# Side-chain replacements in an antibody against a Megamonas lysozyme

Target, a GH25 family lysozyme from Megamonas (possibly one domain of it): MFITHVNNAVAYNLPYGIYYYAHTAIIDKANWVDKQIKTYLNGQNPPLGIWYDAEDKSMLKNNINVAYMIGNFINRLNELDYNYVGLYSSYNWLTNIIDLNLLADYIPIWSAQYYHENRFKLEYPNHICKIWQYTDHKQIDDMILDCNIYYA

Starting antibody Fv: VH: EVQLLESGPELVRLGASVKVSCKASGYTFTYGKIYWVKQSHGKSLEWIGYIYLYDGRTSYNQKFKGKATLTVDKSSSTAFMHLNSLTSEDSAVYYCARRKLGFYIPPEGIYWGQGTSVTVSS VL: DIVMTQAAPSVPVTPGESVSISCRSSKSLEHFFGTDLLYWFLQRPGQSPQLLIYRAYYRASGVPDRFSGSGSGTAFTLRISKVEAEDVGVYYCMQANEKPYTFGGGTKLDVK

Predicted complex (target, then binder):
């Protein structure tokens, strides 16, 4: 299913990004990560980046600092020539759970906060907030969708 | 501290082959890549390619495909570059290098070998 | 291949002055959600290159704050404020946006 969607986006010249939903505190072996990424990306470099999705509470179980898991994943992808890797997380996780000062400040942030203003961008000017998910209930036609603001 | 120690200078005949080594110390040799770079006398730097340390996969600049072959020996923590069919244009200093991305608040690092001078003579 | 051009092969400078070194790419290095993969190196006489600036703007570990990078897209600048005698050498830019990775021709900083 995933590879089919990527192939369709490429065939229709649609820009796409992908995300990795993190759900365990497991430090992946380099060989395993490399095989998974090459298999699912099918040789494609996502034009809208690769995003580490840090929101599942299972990440908190093994007393491993979440920032270490995020940093290791991003570093591994950078070593594989995937240089456009960012962090998606909720405002609560970004401000209270993730030791953000342990991550490079050039890592783009996609903050989810359903609020009237982007509090993360205001409070963390040293970090690059590229995307703000400001609602999960935007009605477009007969669908209810997540909506985001991109900051150039 | 990460160190990359390259093999010594080489004086080789036209048409021969040479093998340059790059021995790594001070880090786990199972992660990342070793990059190879050529610098001809008085000229800029040219990227030759890189090799993944874990499984030996390579990526080459097309200009050097067929000229350079990159390998790795994990047991000796050593990367190798083999140059074949040497001509005078292959006379240069050859560097190995390694990117090291930090673990949390990292500036990006690059560690370079001291360079191996290869001189091709007739 | 992306061609990296450093128009000035040499720049004379007096210690204590500031200097700028330019680098242009034949193709935009911009990425929609990332910083430009543009790097600056210094090669001092008789030495291996050393990384100064990565991702166009960020100083490598141990690099003094008198070095700064700027620019985007196709035009990039390395600025050295208050040049010191130890800054002598050749400065190279490099792009890692696409393979093959390519270097500029170098700019020699000629400290008088």

Heavy-chain residues carry the prefix H:, light-chain residues L:, and target residues none; numbering is sequential along each chain. All structures and binding outcomes here were predicted by computer, not measured.

At the start, the heavy chain lay along a helical surface including Y68, N75, E79 and L80, and reached D81, L102 and A104. The light chain's CDR-L1 loop covered L48, W51, Y84 and Y150, while the CDR-L2 region met Y106. Each mutant was built on the best design so far, called the reference, and compared with it.

## 1. H:I105N

H:I105N gave a large predicted gain and became the reference. In CDR-H3, the isoleucine had packed against L102, whereas asparagine hydrogen-bonded to the target's D105. Nearby, H:F103 gained contact with G71 and the H:L101 backbone bonded to E79, although H:Y104 left Y68. A small polar residue probably suited this spot beside an aspartate and helped the loop settle.

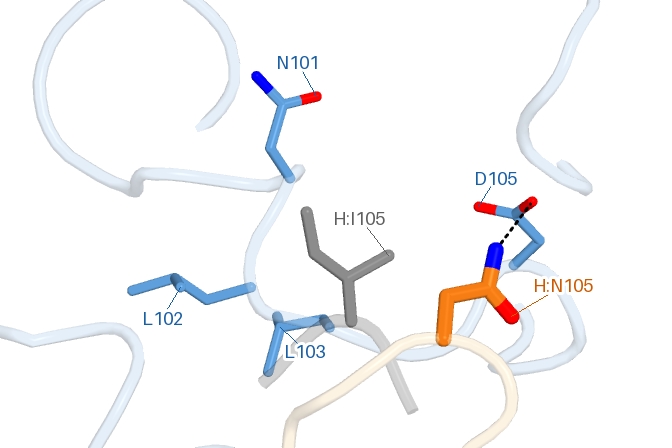
H:I105N beside L102 and D105, with the old side chain gray, the new one orange and target residues blue. Each close-up shows one of several predicted models, with close polar atoms joined by dashes; the text goes by what most predictions agree on, which may be fewer bonds.

## 2. H:F103Y

With H:F103Y, computed binding went down. The CDR-H3 phenylalanine had lain against helical Y68, G71 and N72. Tyrosine retained only N72, adding a backbone hydrogen bond there. Its hydroxyl may have kept the ring from lying close over G71, where the absence of a side chain leaves room for a flat, nonpolar partner.

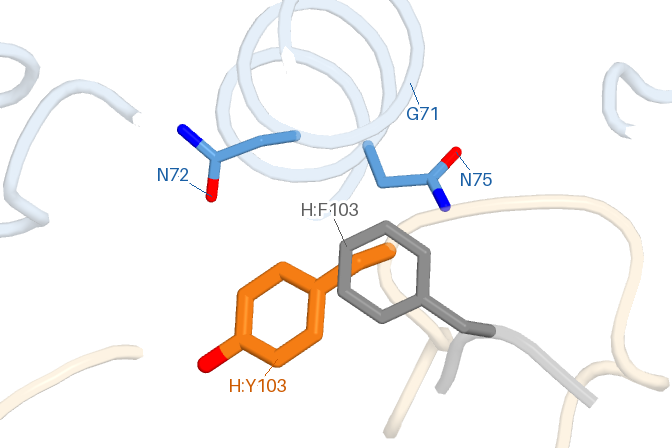
H:F103Y near G71, N72 and N75, with the old binder overlaid on the new pose.

## 3. H:Y31I/H:L101G/H:N105L

H:Y31I/H:L101G/H:N105L was a much poorer predicted binder. Isoleucine in CDR-H1 kept the tyrosine's contact with A30 but lost R76 and E79. Glycine gave up the leucine's packing on N75, N78 and E79, and H:L105 exchanged the D105 hydrogen bond for contact with L103. Each replacement removed something, so none could be blamed alone.

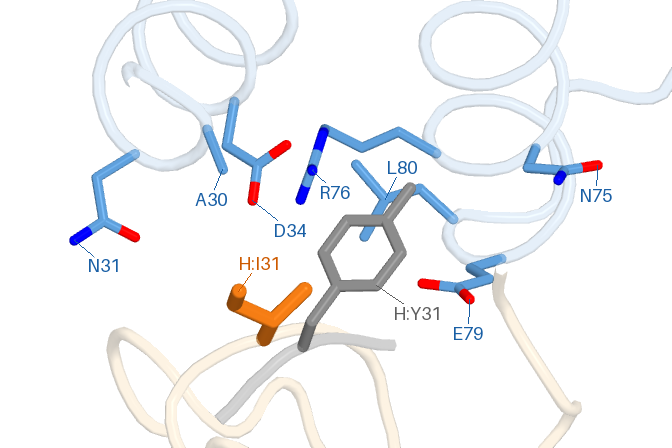
H:Y31I with A30, R76 and E79.

## 4. L:F32V/L:F33R/L:Y54R

L:F32V/L:F33R/L:Y54R brought a large predicted loss, and the mutant could not be placed reliably on the target. The two CDR-L1 phenylalanines had covered a largely hydrophobic patch including L48, W51, Y84 and Y150, while framework L:Y54 had rested on Y106. Exchanging three rings for a small side chain and two charges plausibly dismantled that packing.

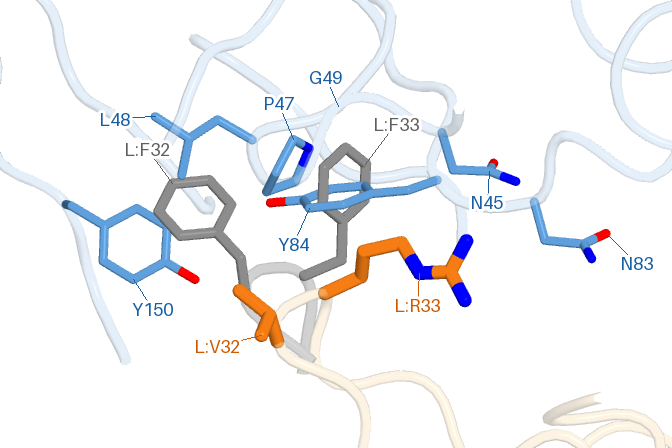
L:F32V and L:F33R near L48, Y84 and Y150.

## 5. H:Y50H/H:N105R

H:Y50H/H:N105R was predicted to be deleterious. Histidine in CDR-H2 only grazed D81, as tyrosine had. Arginine formed a salt bridge with D105 and bonded to the backbone of N101 and L103, but hydrogen bonds from H:K33 to L80 and H:L101 to E79 disappeared. The long side chain may have gained its contacts at the expense of the fit elsewhere, though the histidine could also have contributed.

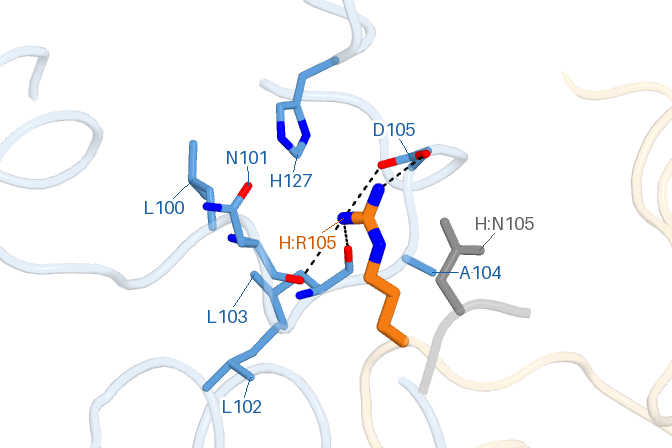
H:N105R with N101, L102, L103 and D105.

## 6. H:Y52F/L:F33I/L:G34A

Computed binding went up with H:Y52F/L:F33I/L:G34A, and all three replacements entered the reference. H:F52 packed on L80 as the tyrosine had. L:I33 kept G49, W51, Y84 and P108 and traded L48 for V85, while alanine added contact with Y84. H:Y50 also gained a hydrogen bond to D81. Compact nonpolar residues seemed to suit the surface around Y84, but this mutant could not apportion the credit.

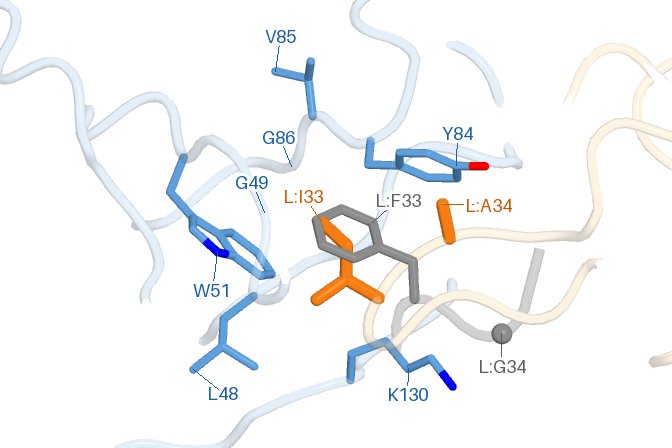
L:F33I and L:G34A with L48, W51, Y84 and V85.

## 7. H:R57W/L:H31W

For H:R57W/L:H31W, computed binding fell sharply. The CDR-H2 arginine had formed a salt bridge with D34, despite lying near positive R76; tryptophan found no lasting partner there. L:W31 kept the histidine's contacts with the P47 backbone and Y84 and added packing on N45 and P47. The lost charge pair or bulk in CDR-L1 might have mattered, but the contacts did not settle the cause.

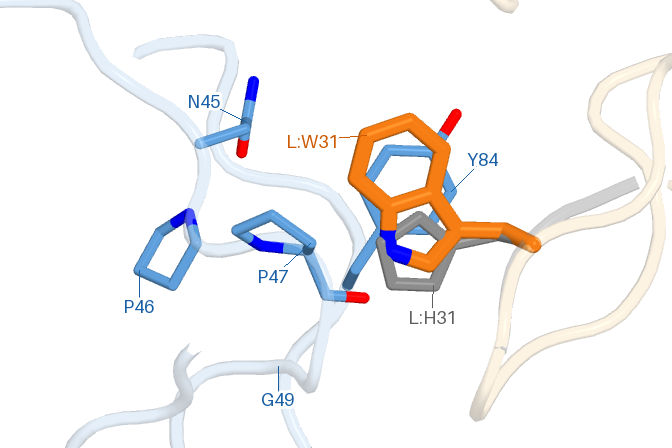
L:H31W with N45, P47 and Y84.

## 8. H:G102F/L:I33W

H:G102F/L:I33W was predicted to be strongly deleterious, and no trustworthy binding arrangement emerged. The CDR-H3 glycine had approached N75 closely enough for a backbone hydrogen bond, and L:I33 had sat among G49, W51, Y84 and V85. Either site may have lacked room for a large ring.

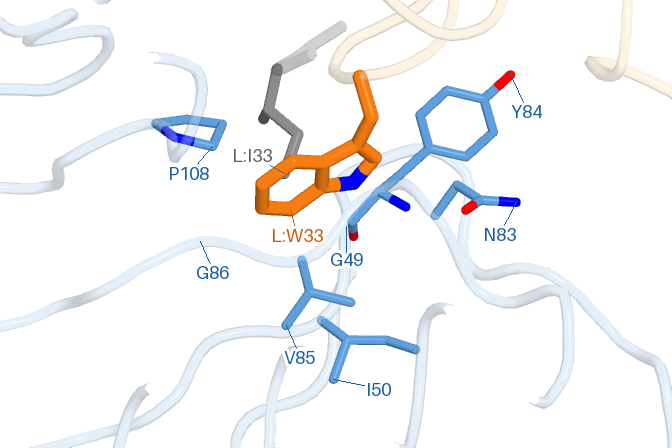
L:I33W near G49, Y84, V85 and P108, with the mutant overlaid on the reference's pose.

## 9. L:I33F

The reversion L:I33F caused a large predicted loss. Phenylalanine touched all the isoleucine's partners plus L48, yet the hydrogen bonds from L:H31 to P47 and L:N97 to Y84 vanished. The bigger side chain probably displaced its neighbors. This single replacement showed the predicted advantage of isoleucine in this background; the ring may have been easier to accommodate earlier, beside L:G34.

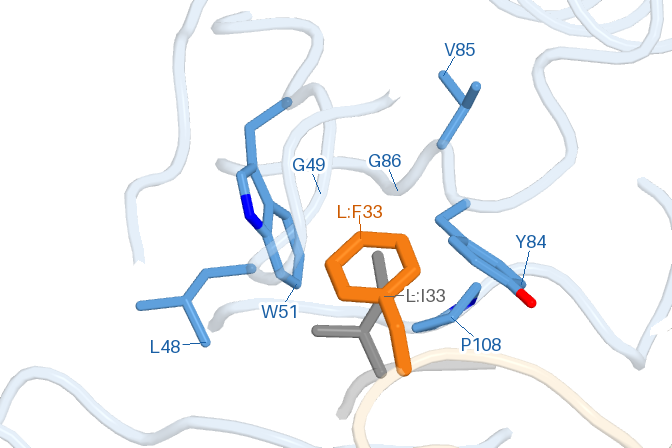
L:I33F with L48, W51, Y84 and V85.

## 10. L:T35V/L:R55Q/L:Y58N

A steep predicted loss followed L:T35V/L:R55Q/L:Y58N, whose position on the target was left uncertain. L:T35 had made only marginal contact. In CDR-L2, however, L:R55 had hydrogen-bonded to N78 and, with L:Y58, packed against Y106. The shorter amides probably could not cover that aromatic ring as well.

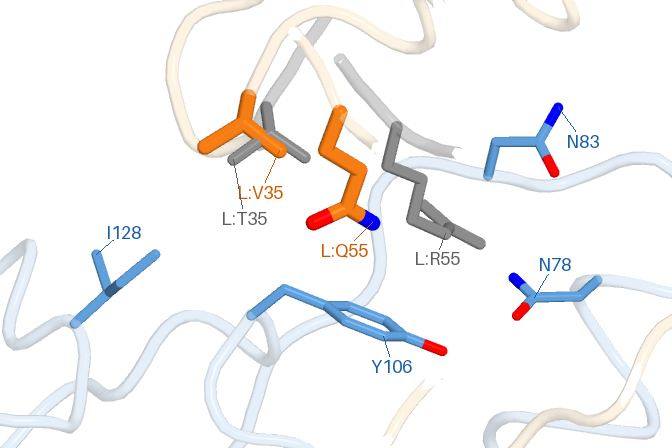
L:R55Q and L:T35V near N78, Y106 and I128.

## 11. H:D55E/L:N97E

H:D55E/L:N97E was a better predicted binder and became the reference. In CDR-L3, glutamate kept the asparagine's hydrogen bond to Y84, and a carboxylate can be a stronger acceptor for a tyrosine hydroxyl. In CDR-H2, where aspartate had made no persistent contact, H:E55 approached the likewise negative D34. H:R57 lost both its salt bridge to D34 and its unfavorable proximity to R76. These mixed changes did not clearly explain the gain.

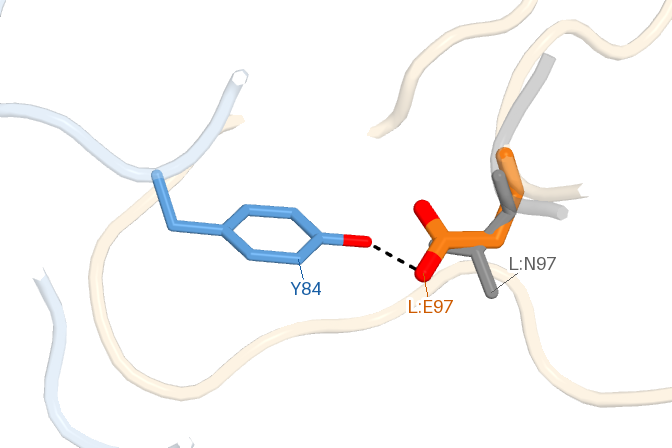
L:N97E beside Y84.

## 12. H:L101V/H:F103Y/H:P107T

Computed binding dropped heavily with H:L101V/H:F103Y/H:P107T, all in CDR-H3. Valine kept N75 but exchanged N78 for E79. Tyrosine again lost Y68 and G71, echoing mutant 2. Threonine gave up the proline's packing on A104 and Y106, and may also have loosened the loop.

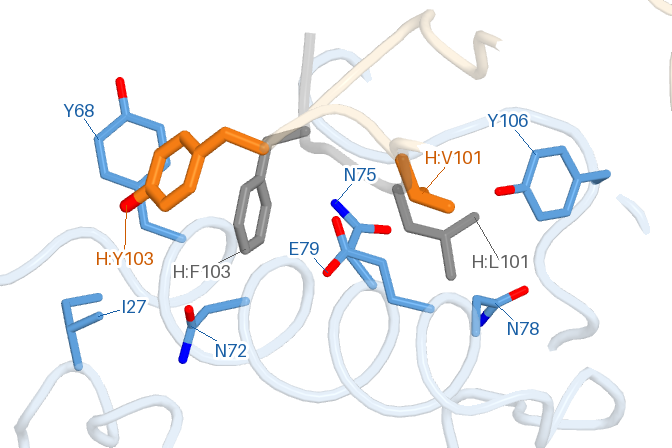
H:F103Y and H:L101V near Y68, N72, N75 and N78, with the old binder overlaid on the new pose.

## 13. L:T35P/L:L37R

L:T35P/L:L37R was a far poorer predicted binder. Proline packed on Y106 and I128, which threonine had only brushed, and arginine added a hydrogen bond to the leucine's partner, N83. However, L:R55 and H:L101 both lost N78, and L:I33 lost G49. These CDR-L1 replacements apparently disturbed more useful contacts than they created.

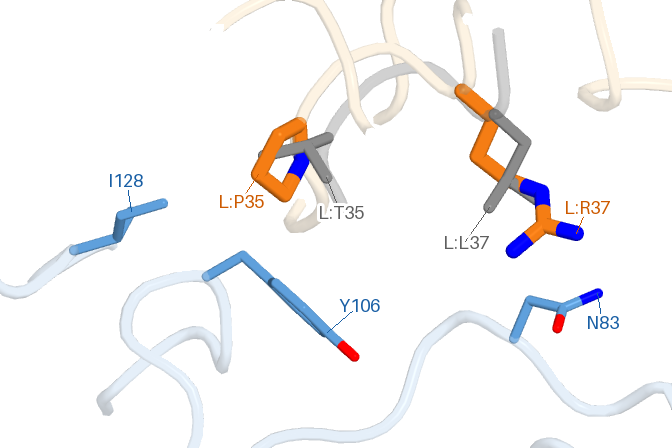
L:T35P and L:L37R with N83, Y106 and I128.

## 14. L:F32P/L:L37R/L:Y101F

L:F32P/L:L37R/L:Y101F gave a predicted loss. L:P32 made backbone hydrogen bonds to K130 and Y150 but lacked the ring's packing on L48 and Y150, and L:I33 slipped off G49 and Y84. Arginine again bonded to N83. In CDR-L3, removing the tyrosine hydroxyl removed a hydrogen bond to D81. Any of these changes could have contributed.

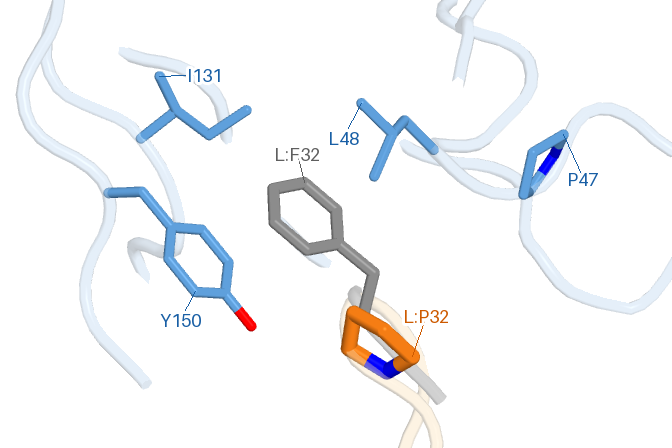
L:F32P with P47, L48, I131 and Y150.

## 15. H:G32K/H:Y54L/H:L101F

H:G32K/H:Y54L/H:L101F lowered computed binding. Neither residue at H:54 held a stable contact, and H:F101 added E79 to the leucine's partners, N75 and N78. In CDR-H1, lysine placed a positive charge against R76 where glycine had had none. Repulsion was a plausible cause, though it was not tested separately.

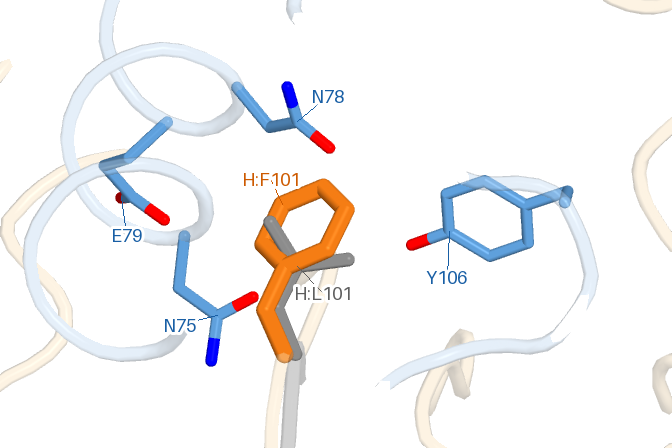
H:L101F with N75, N78 and E79.

## The final design and what the target favored

Mutant 11 was the best design, a far better predicted binder than the start, with a confidently modelled interface. It carried H:Y52F/H:D55E/H:I105N/L:F33I/L:G34A/L:N97E.

Final sequence: VH: EVQLLESGPELVRLGASVKVSCKASGYTFTYGKIYWVKQSHGKSLEWIGYIFLYEGRTSYNQKFKGKATLTVDKSSSTAFMHLNSLTSEDSAVYYCARRKLGFYNPPEGIYWGQGTSVTVSS VL: DIVMTQAAPSVPVTPGESVSISCRSSKSLEHFIATDLLYWFLQRPGQSPQLLIYRAYYRASGVPDRFSGSGSGTAFTLRISKVEAEDVGVYYCMQAEEKPYTFGGGTKLDVK

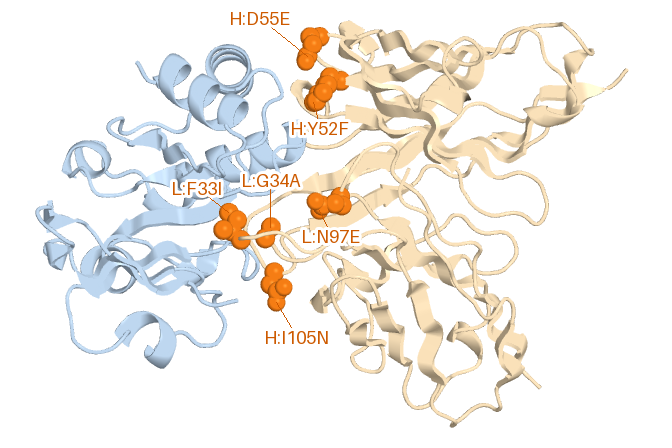
The final complex, with the target pale blue, the binder pale orange and side chains differing from the start as orange spheres.

Single replacements gave the clearest lessons. The predictions favored a compact hydrophobe, isoleucine, at L:33 against W51, Y84 and V85, and phenylalanine over tyrosine at H:103 against Y68, G71 and N72. They also favored asparagine over isoleucine at H:105, although its hydrogen bond to D105 did not persist in the final model.

Combined replacements and the final contacts suggested the rest. The preferred designs had a ring at L:32 for L48 and Y150, glycine at H:102 beside N75, and L:Y54, L:R55, L:Y58 and H:P107 around Y106. Y84 was met by L:A34 and an acceptor at L:97. Acidic D81 was served by positive H:K33 and L:K99 and by the hydroxyls of H:Y50 and L:Y101.

The predictions argued for avoiding extra bulk at L:33 and H:102, stripping the packing from Y106 or Y150, and probably adding positive charge beside R76. New contacts often failed to improve computed binding when established ones were lost nearby.